Interviewer: The target is a bacterial transglycosylase SLT domain-containing protein.

Target sequence: MKTIVVLIFLSFSIYLHAENPDSTKAKIYQNKSIILEAAHKFDINPVYLASIIYVERSYNFSWTDIALDELIAKRGFNSSVGFCQVKIKTAYWIETQITDSLSSFFPRKKYINSLKLSKSPDELFKKLSNDGLNIYYAAAYLRIMQSFWEKSGYSIDKKPGILGTLYSIGLFHNNGKPRKPHTNPMANWFGREVIKSIFLLKHVFE

Starting binder: MSREEIIEIIIEMLMKLLQEYNAVRQKMDDIHDDQWDKPISSDTQKELKKLDKIRKALYAIMRILQKILKALL

Computed backbone of the complex, before any changes:
């Protein structure tokens, strides 16, 4: 009994995740240059990108996600991977939209060479396991969102709460239909946490 | 109570709290999905604020338990 409890407790300490907010802020500071580079590449606000990463890592509790996600991601299932917790299926979808000029989510020809379509799930997993590339996928996702809304006549470039909301719940409803851009979208809880974290992170990028 | 017994209780509490935390988040997201392109009523705003308070309380409790667990490890 005690031996089993110790083994369970060691396993739990490895697998119980949401990252400590102070540690997350330090890691964002350590990756400042990559965040700025990715934001510049995709013409997005670096503070918004950093704030989304901060909330994703700080508030998405998962009992076994990191260790289990690595196993599942290698099998091509939709799992969160890496520094920004980009899901494997979402990352492949991002690659597809960036490179397909016929997609309704195609952001612009300017970005078409910013990511390459992965040839296998293993290749994509390796890319997402790299912190710099993972940050680039998060930035690309925000670019797709901003361009898709702009095409519909509604700018969200300066609406970090809406960007955070879409990052957390995706661009598609539960029934698979695209979320329609409109005049007055509401931020969800994740988006509101993103807005709050801008206050904490803005001086990192001053 | 032994150190190992305290640790087991904290892990059990964290497992239950995580289930509740994720259920509250899912309920908030389901309401948001239903209201995506609709004016949000005063009653719906009150419900979302109530759920958000519960989510924050669960988050705070889970953070405290994580700190205690780390100190016991």
């Amino acid at each position: 009994m005690k031996t089993i409890v110790v083994l369970i407790f060691l396993s739990f300490s490895i697998y119980l995740h949401a990252e400590n907010p102070d540690s997350t802020k330090a890691k964002i500071y350590q990756n400042k240059s990559i965040i700025l580079e990715a934001a510049h590449k995709f013409d997005i606000n670096p503070v918004y990108l950093a704030s989304i990463i901060y909330v994703e890592r700080s508030y998405n509790f998962s009992w076994t996600d990191i260790a289990l996600d690595e196993l599942i991601a290698k099998r091509g299932f939709n799992s969160s991977v890496g520094f920004c917790q980009v899901k494997i299926k979402t990352a492949y979808w991002i690659e597809t939209q960036i490179t397909d000029s016929l997609s309704s989510f195609f952001p612009r020809k300017k970005y078409i060479n910013s990511l390459k379509l992965s040839k296998s799930p293993d290749e994509l997993f390796k890319k997402l396991s790299n912190d710099g590339l993972n940050i680039y996928y998060a930035a690309a996702y925000l670019r797709i969102m901003q361009s898709f809304w702009e095409k519909s006549g509604y700018s969200i470039d300066k609406k970090p709460g809406i960007l955070g909301t879409l990052y957390s719940i995706g661009l598609f409803h539960n029934n698979g239909k695209p979320r329609k851009p409109h005049t007055n979208p509401m931020a969800n809880w994740f988006g509101r946490e993103v807005i709050k974290s801008i206050f904490l992170l803005k001086h990192v990028f001053e | 109570m032994s150190r190992e017994e305290i640790i087991e209780i904290i892990i059990e509490m964290l497992m239950k709290l995580l289930q509740e935390y994720n259920a509250v988040r899912q309920k908030m997201d389901d309401i948001h999905d239903d209201q995506w392109d609709k004016p949000i009523s005063s009653d719906t705003q009150k419900e979302l604020k109530k759920l958000d308070k519960i989510r924050k309380a669960l988050y705070a409790i889970m953070r405290i338990l994580q700190k205690i667990l780390k100190a016991l490890l």

All structures and outcomes here are computed predictions, with no experimental check.

What happens with binder mutations D30S and W36N?

Designer: The mutant scores far below the starting design. Binder W36 sits in a loop, nestled against target W149, L166, H173, R179 and H182. Asparagine holds none of these, and the pose shifts. D30 only grazes target N174, so losing the large ring is the likelier cause.

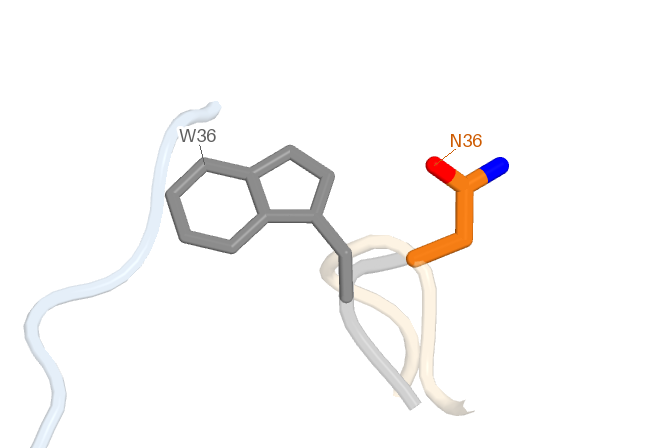
W36N, with the old binder overlaid on the new pose and no target residue near enough to draw; close-ups show old side chains gray, new ones orange and target residues blue. These views use one predicted model apiece and draw its polar contacts as dashes; a bond that most other predictions lack is treated as absent in the text.

Interviewer: What about M15V with R25L?

Designer: This pair is computed to be favorable and becomes the incumbent. Both lie in the binder's first helix. Valine keeps methionine's contact with target W63, while leucine gives up a hydrogen bond to target N60 but still rests on W189. A nonpolar side chain may suit that ring, though neither mutation is tested alone.

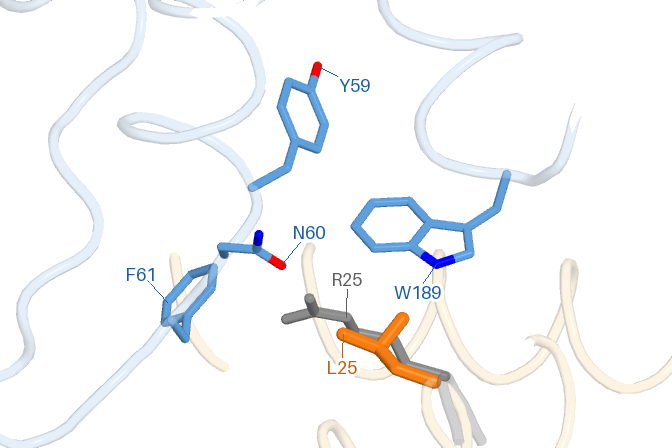
R25L beside target Y59, N60, F61 and W189.

Interviewer: And E5R with D29V?

Designer: That scores below the incumbent. Binder position 5 has no stable contact either way. D29 lies against target I169 and hydrogen-bonds to N188, whereas valine cannot form that bond and only brushes I169, which may explain the drop.

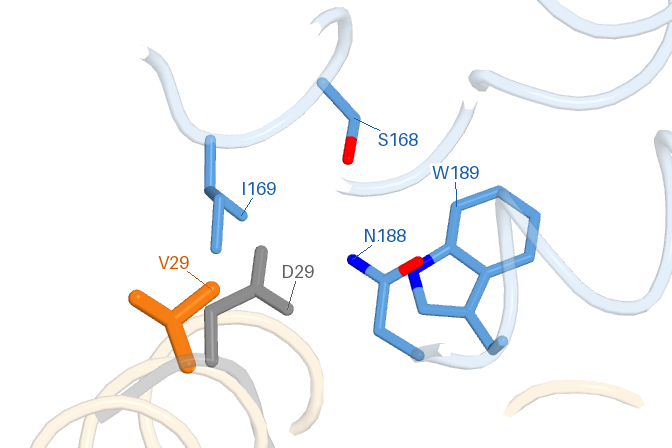
D29V near target S168, I169, N188 and W189.

Interviewer: How do I11V and W36F fare?

Designer: They are computed to be strongly unfavorable. Phenylalanine still reaches target W149 and L166, but loses contact with H173 and, lacking tryptophan's ring NH, the hydrogen bond to the K180 backbone. Binder I11 has little contact to lose, so I suspect this site needs more than just an aromatic ring.

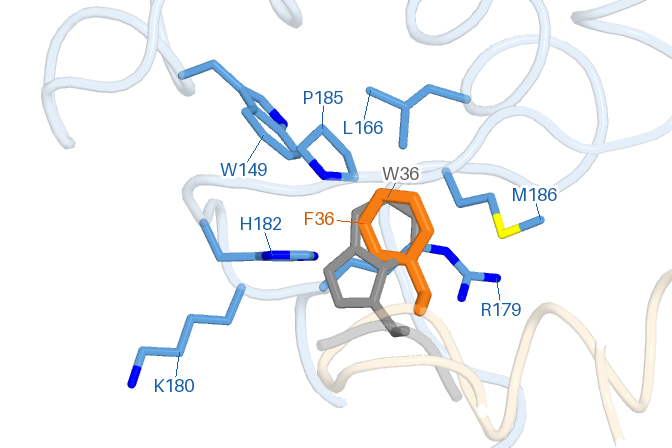
W36F among target W149, L166, R179, K180 and H182.

Interviewer: What comes of D33A and R63D?

Designer: The result is far below the incumbent. Binder D33 hydrogen-bonds to target H173 and N174 and forms a salt bridge with R179, none of which alanine's side chain can do. On the second helix, R63 bonds to the target backbone at A18, E19 and S58, while aspartate merely grazes F61. The pose shifts, and either loss could be responsible.

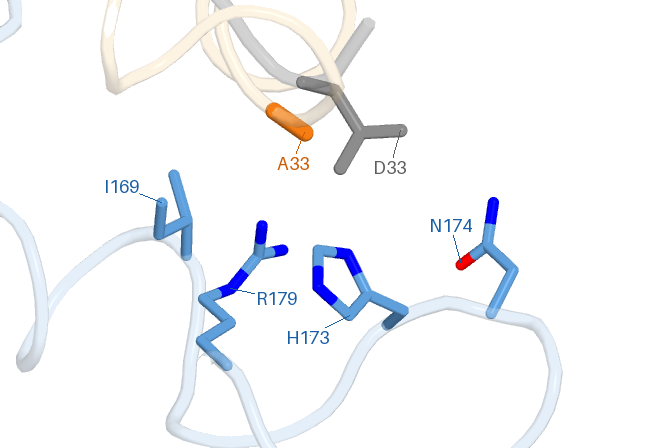
D33A with target I169, H173, N174 and R179.

Interviewer: Suppose the mutations are L18Y and D33T.

Designer: The mutant scores level with the incumbent, which stays. Tyrosine trades leucine's contacts with target S62 and W63 for a hydrogen bond to the F61 backbone. Threonine lets go of target H173 and N174 but hydrogen-bonds to R179. Both may be tolerated, or one may offset the other.

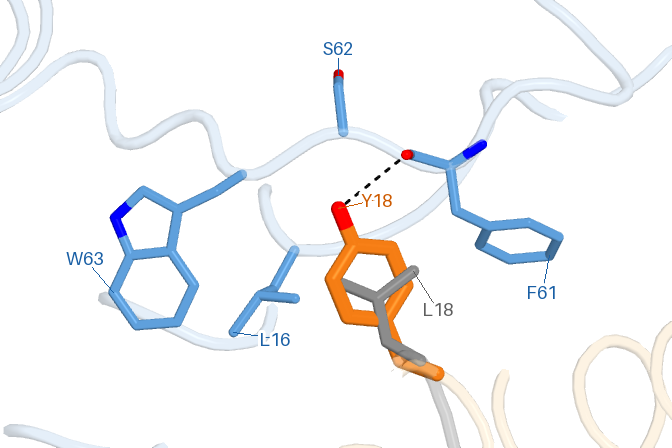
L18Y beside target F61, S62 and W63.

Interviewer: And L18F with L25Y?

Designer: These score far below the incumbent. Phenylalanine still touches target F61 and W63, and tyrosine stays on W189 while bonding to S168. Yet the pose moves, separating binder Y21 from target F61 and binder D29 from target N188. Perhaps the two rings together are too bulky.

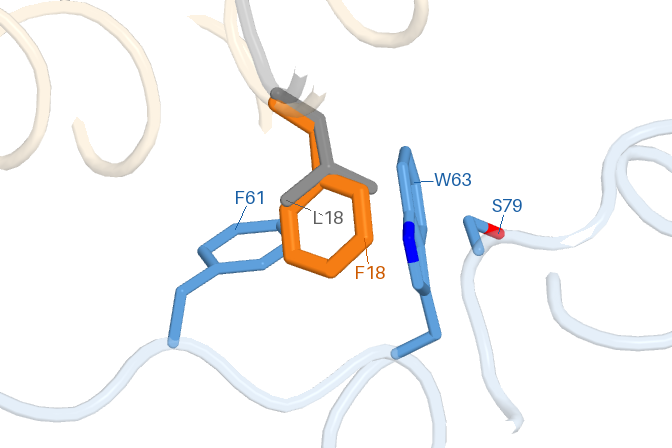
L18F near target F61 and W63, with the old binder overlaid on the new pose.

Interviewer: What do R55F and I64L do?

Designer: They are computed to be favorable, giving a new incumbent. On the binder's second helix, R55 touches target W189 and forms a salt bridge with E193. Phenylalanine sacrifices the bridge but lies against both residues and also target Y59. Position 64 stays out of contact, so aromatic packing is a plausible, though unisolated, explanation.

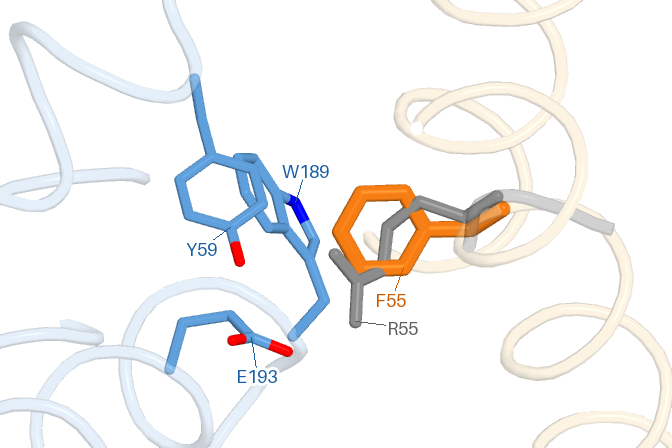
R55F with target Y59, W189 and E193.

Interviewer: How about H32Q and K70M?

Designer: The prediction is essentially unchanged, so the incumbent remains. Glutamine preserves histidine's hydrogen bond to the target M186 backbone and its contact with N188, suggesting that another polar donor can serve. Binder position 70 has no lasting contact in either form.

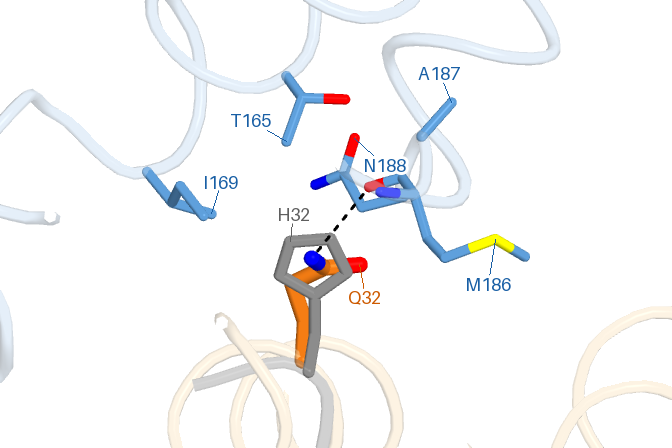
H32Q near target M186, A187 and N188.

Interviewer: What follows from Y21H and K70I?

Designer: This mutant scores below the incumbent. Binder Y21 leans on target F61 and hydrogen-bonds to the backbone of target Y59, and the shorter histidine does neither. The pose shifts, and the new isoleucine meets target I66, apparently without making up the loss.

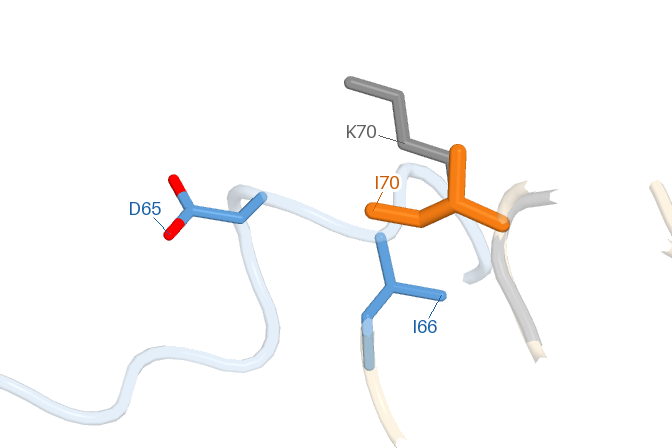
K70I near target D65 and I66, with the old binder overlaid on the new pose.

Interviewer: And L25V with Y59K?

Designer: The computed effect is strongly unfavorable. Valine still touches target W189, and lysine still touches target Y59 and F61, so the contacts don't explain it. Possibly a smaller side chain and a charged one cover those rings less well.

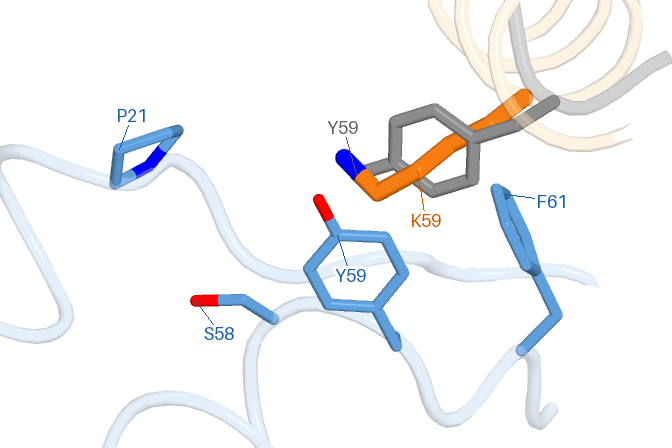
Binder Y59K with target P21, S58, Y59 and F61.

Interviewer: Where do Y21D and F55Y land?

Designer: Far below the incumbent. Aspartate loses tyrosine's hold on target Y59 and F61, just as histidine does. At binder position 55, tyrosine keeps target W189 but loses Y59 and E193. The pose shifts and binder D29 disengages too, so the blame cannot be divided.

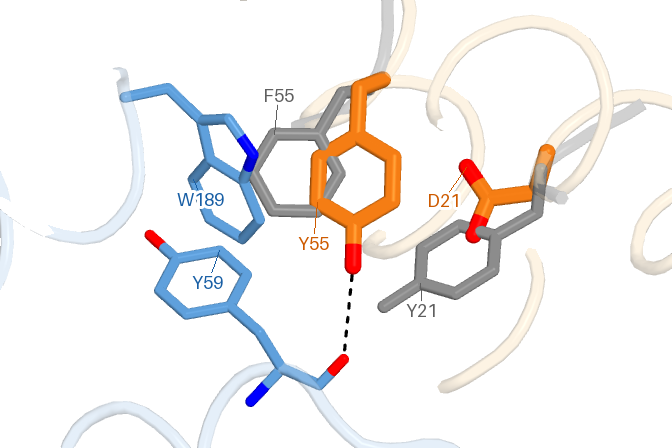
F55Y and Y21D with target Y59 and W189, the old binder overlaid on the new pose.

Interviewer: What about D29Q and L69F?

Designer: They are computed to be highly unfavorable. In the incumbent, D29 hydrogen-bonds to target N188 and W189. Glutamine keeps only the contact with I169, and binder position 69 remains off the interface. Together with the valine result, this suggests that aspartate's short, polar reach matters.

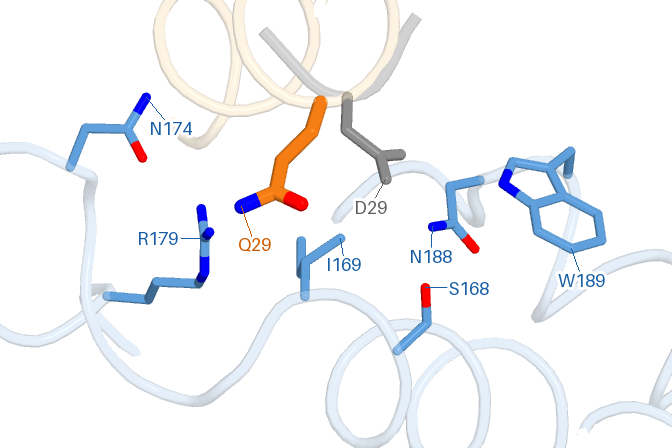
D29Q near target I169, N188 and W189.

Interviewer: How does L14M with M62K compare?

Designer: It scores far below the incumbent. Binder position 14 has no stable contact before or after. M62 rests on target F61, but lysine only skims target Y59 and S62. The pose changes, and binder L18 and Y21 also leave F61, suggesting that charge is poorly suited to this nonpolar patch.

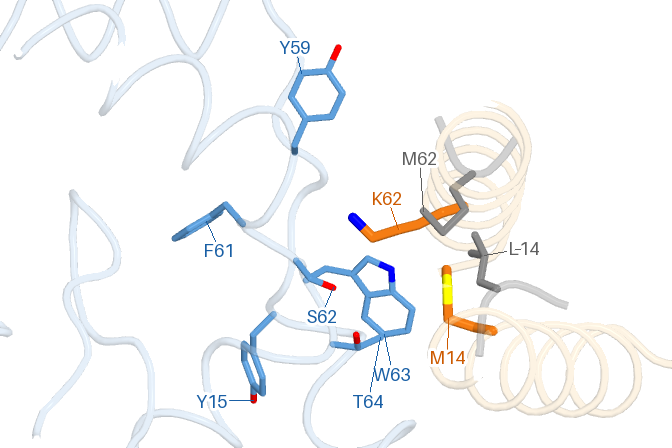
M62K and L14M near target Y59, F61, S62 and W63.

Interviewer: And M62Y with L69M?

Designer: That pair scores below the incumbent. Tyrosine retains methionine's contact with target F61, and binder position 69 makes none. Binder V15 does come away from target W63, so the ring may be awkward to fit, but the contacts give no clear cause.

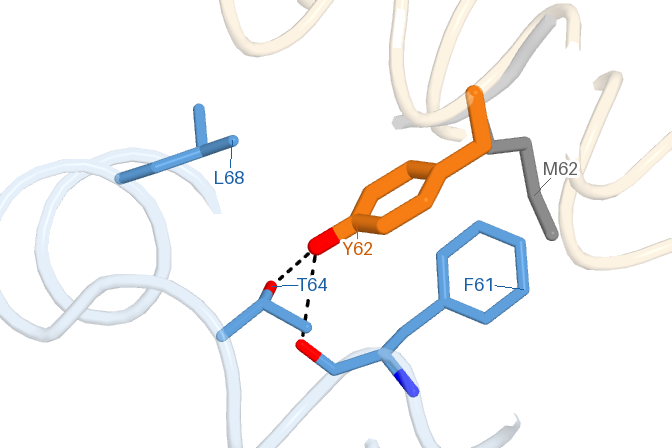
M62Y near target F61, T64 and L68, with the old binder overlaid on the new pose.

Interviewer: What is the outcome for H32L and D33H?

Designer: It is computed to be very unfavorable. Leucine touches target M186 and N188 but cannot make histidine's bond to the M186 backbone. At position 33, histidine hydrogen-bonds to target R179 while losing the salt bridge, H173 and N174. Threonine does likewise in a mutant that holds level, so the lost bond at 32 or the added bulk at 33 may matter more.

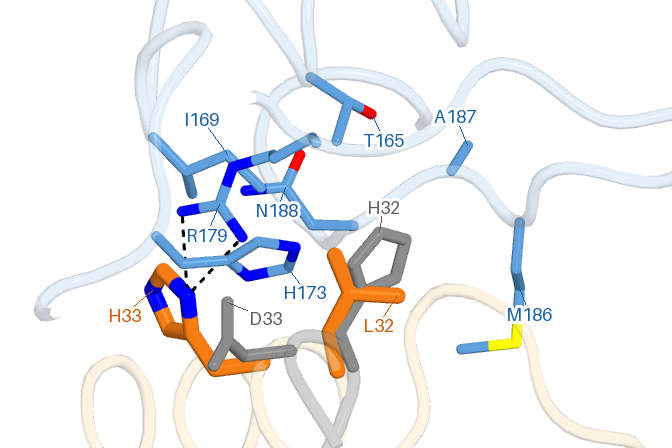
D33H and H32L with target H173, R179, M186 and N188.

Interviewer: What about E12I and M62I?

Designer: The mutant scores above the incumbent and replaces it. Isoleucine, like methionine, sits on target F61, and binder Y59 regains a hydrogen bond to the target S58 backbone. Position 12 has no stable contact either way. A compact nonpolar side chain may fit best at 62, though E12I could contribute.

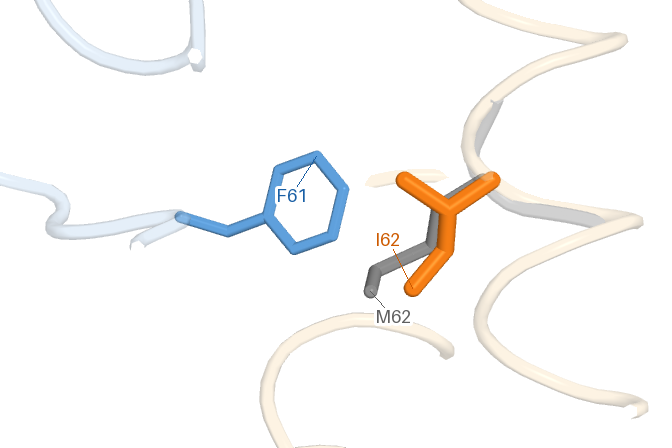
M62I beside target F61.

Interviewer: And E4P with L14T?

Designer: They score about even with the incumbent, so neither is kept. Proline drops glutamate's contact with target V5, and binder position 14 stays out of contact. Neither site appears to contribute much.

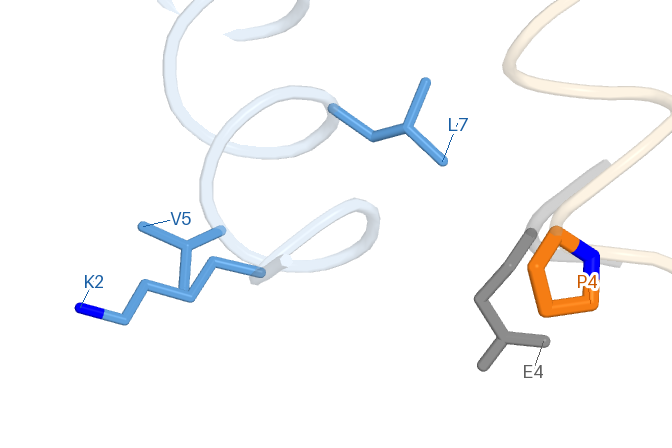
E4P near target K2, V5 and L7.

Interviewer: Which design is best overall?

Designer: The one carrying E12I, M15V, R25L, R55F, M62I and I64L. It scores far above the start, and its interface is predicted with confidence.

Final binder: MSREEIIEIIIIMLVKLLQEYNAVLQKMDDIHDDQWDKPISSDTQKELKKLDKIFKALYAIIRLLQKILKALL

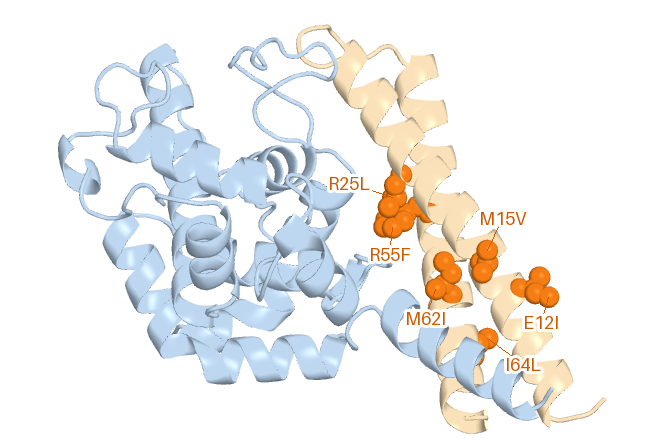
The final complex, with the target pale blue, the binder pale orange and side chains that differ from the start as orange spheres.

Interviewer: So what does this target want from a binder?

Designer: The mutations come in pairs, so each preference is an inference. The predictions favor tryptophan at binder position 36, against target W149 and L166 and bonded to the K180 backbone. Nearby they favor polar side chains: aspartate at 29 for target N188 and W189, histidine or glutamine at 32 for the M186 backbone, and aspartate, or possibly threonine, at 33 for R179.

Over the target's aromatic residues, they favor nonpolar packing. Binder L25 and F55 cover target W189, while binder L18, Y21, Y59 and I62 gather around target F61, with binder R63 bonding to the nearby backbone. They disfavor replacing W36 or D29, shortening Y21, putting lysine at 59 or 62, and placing tyrosine at 25 or 62.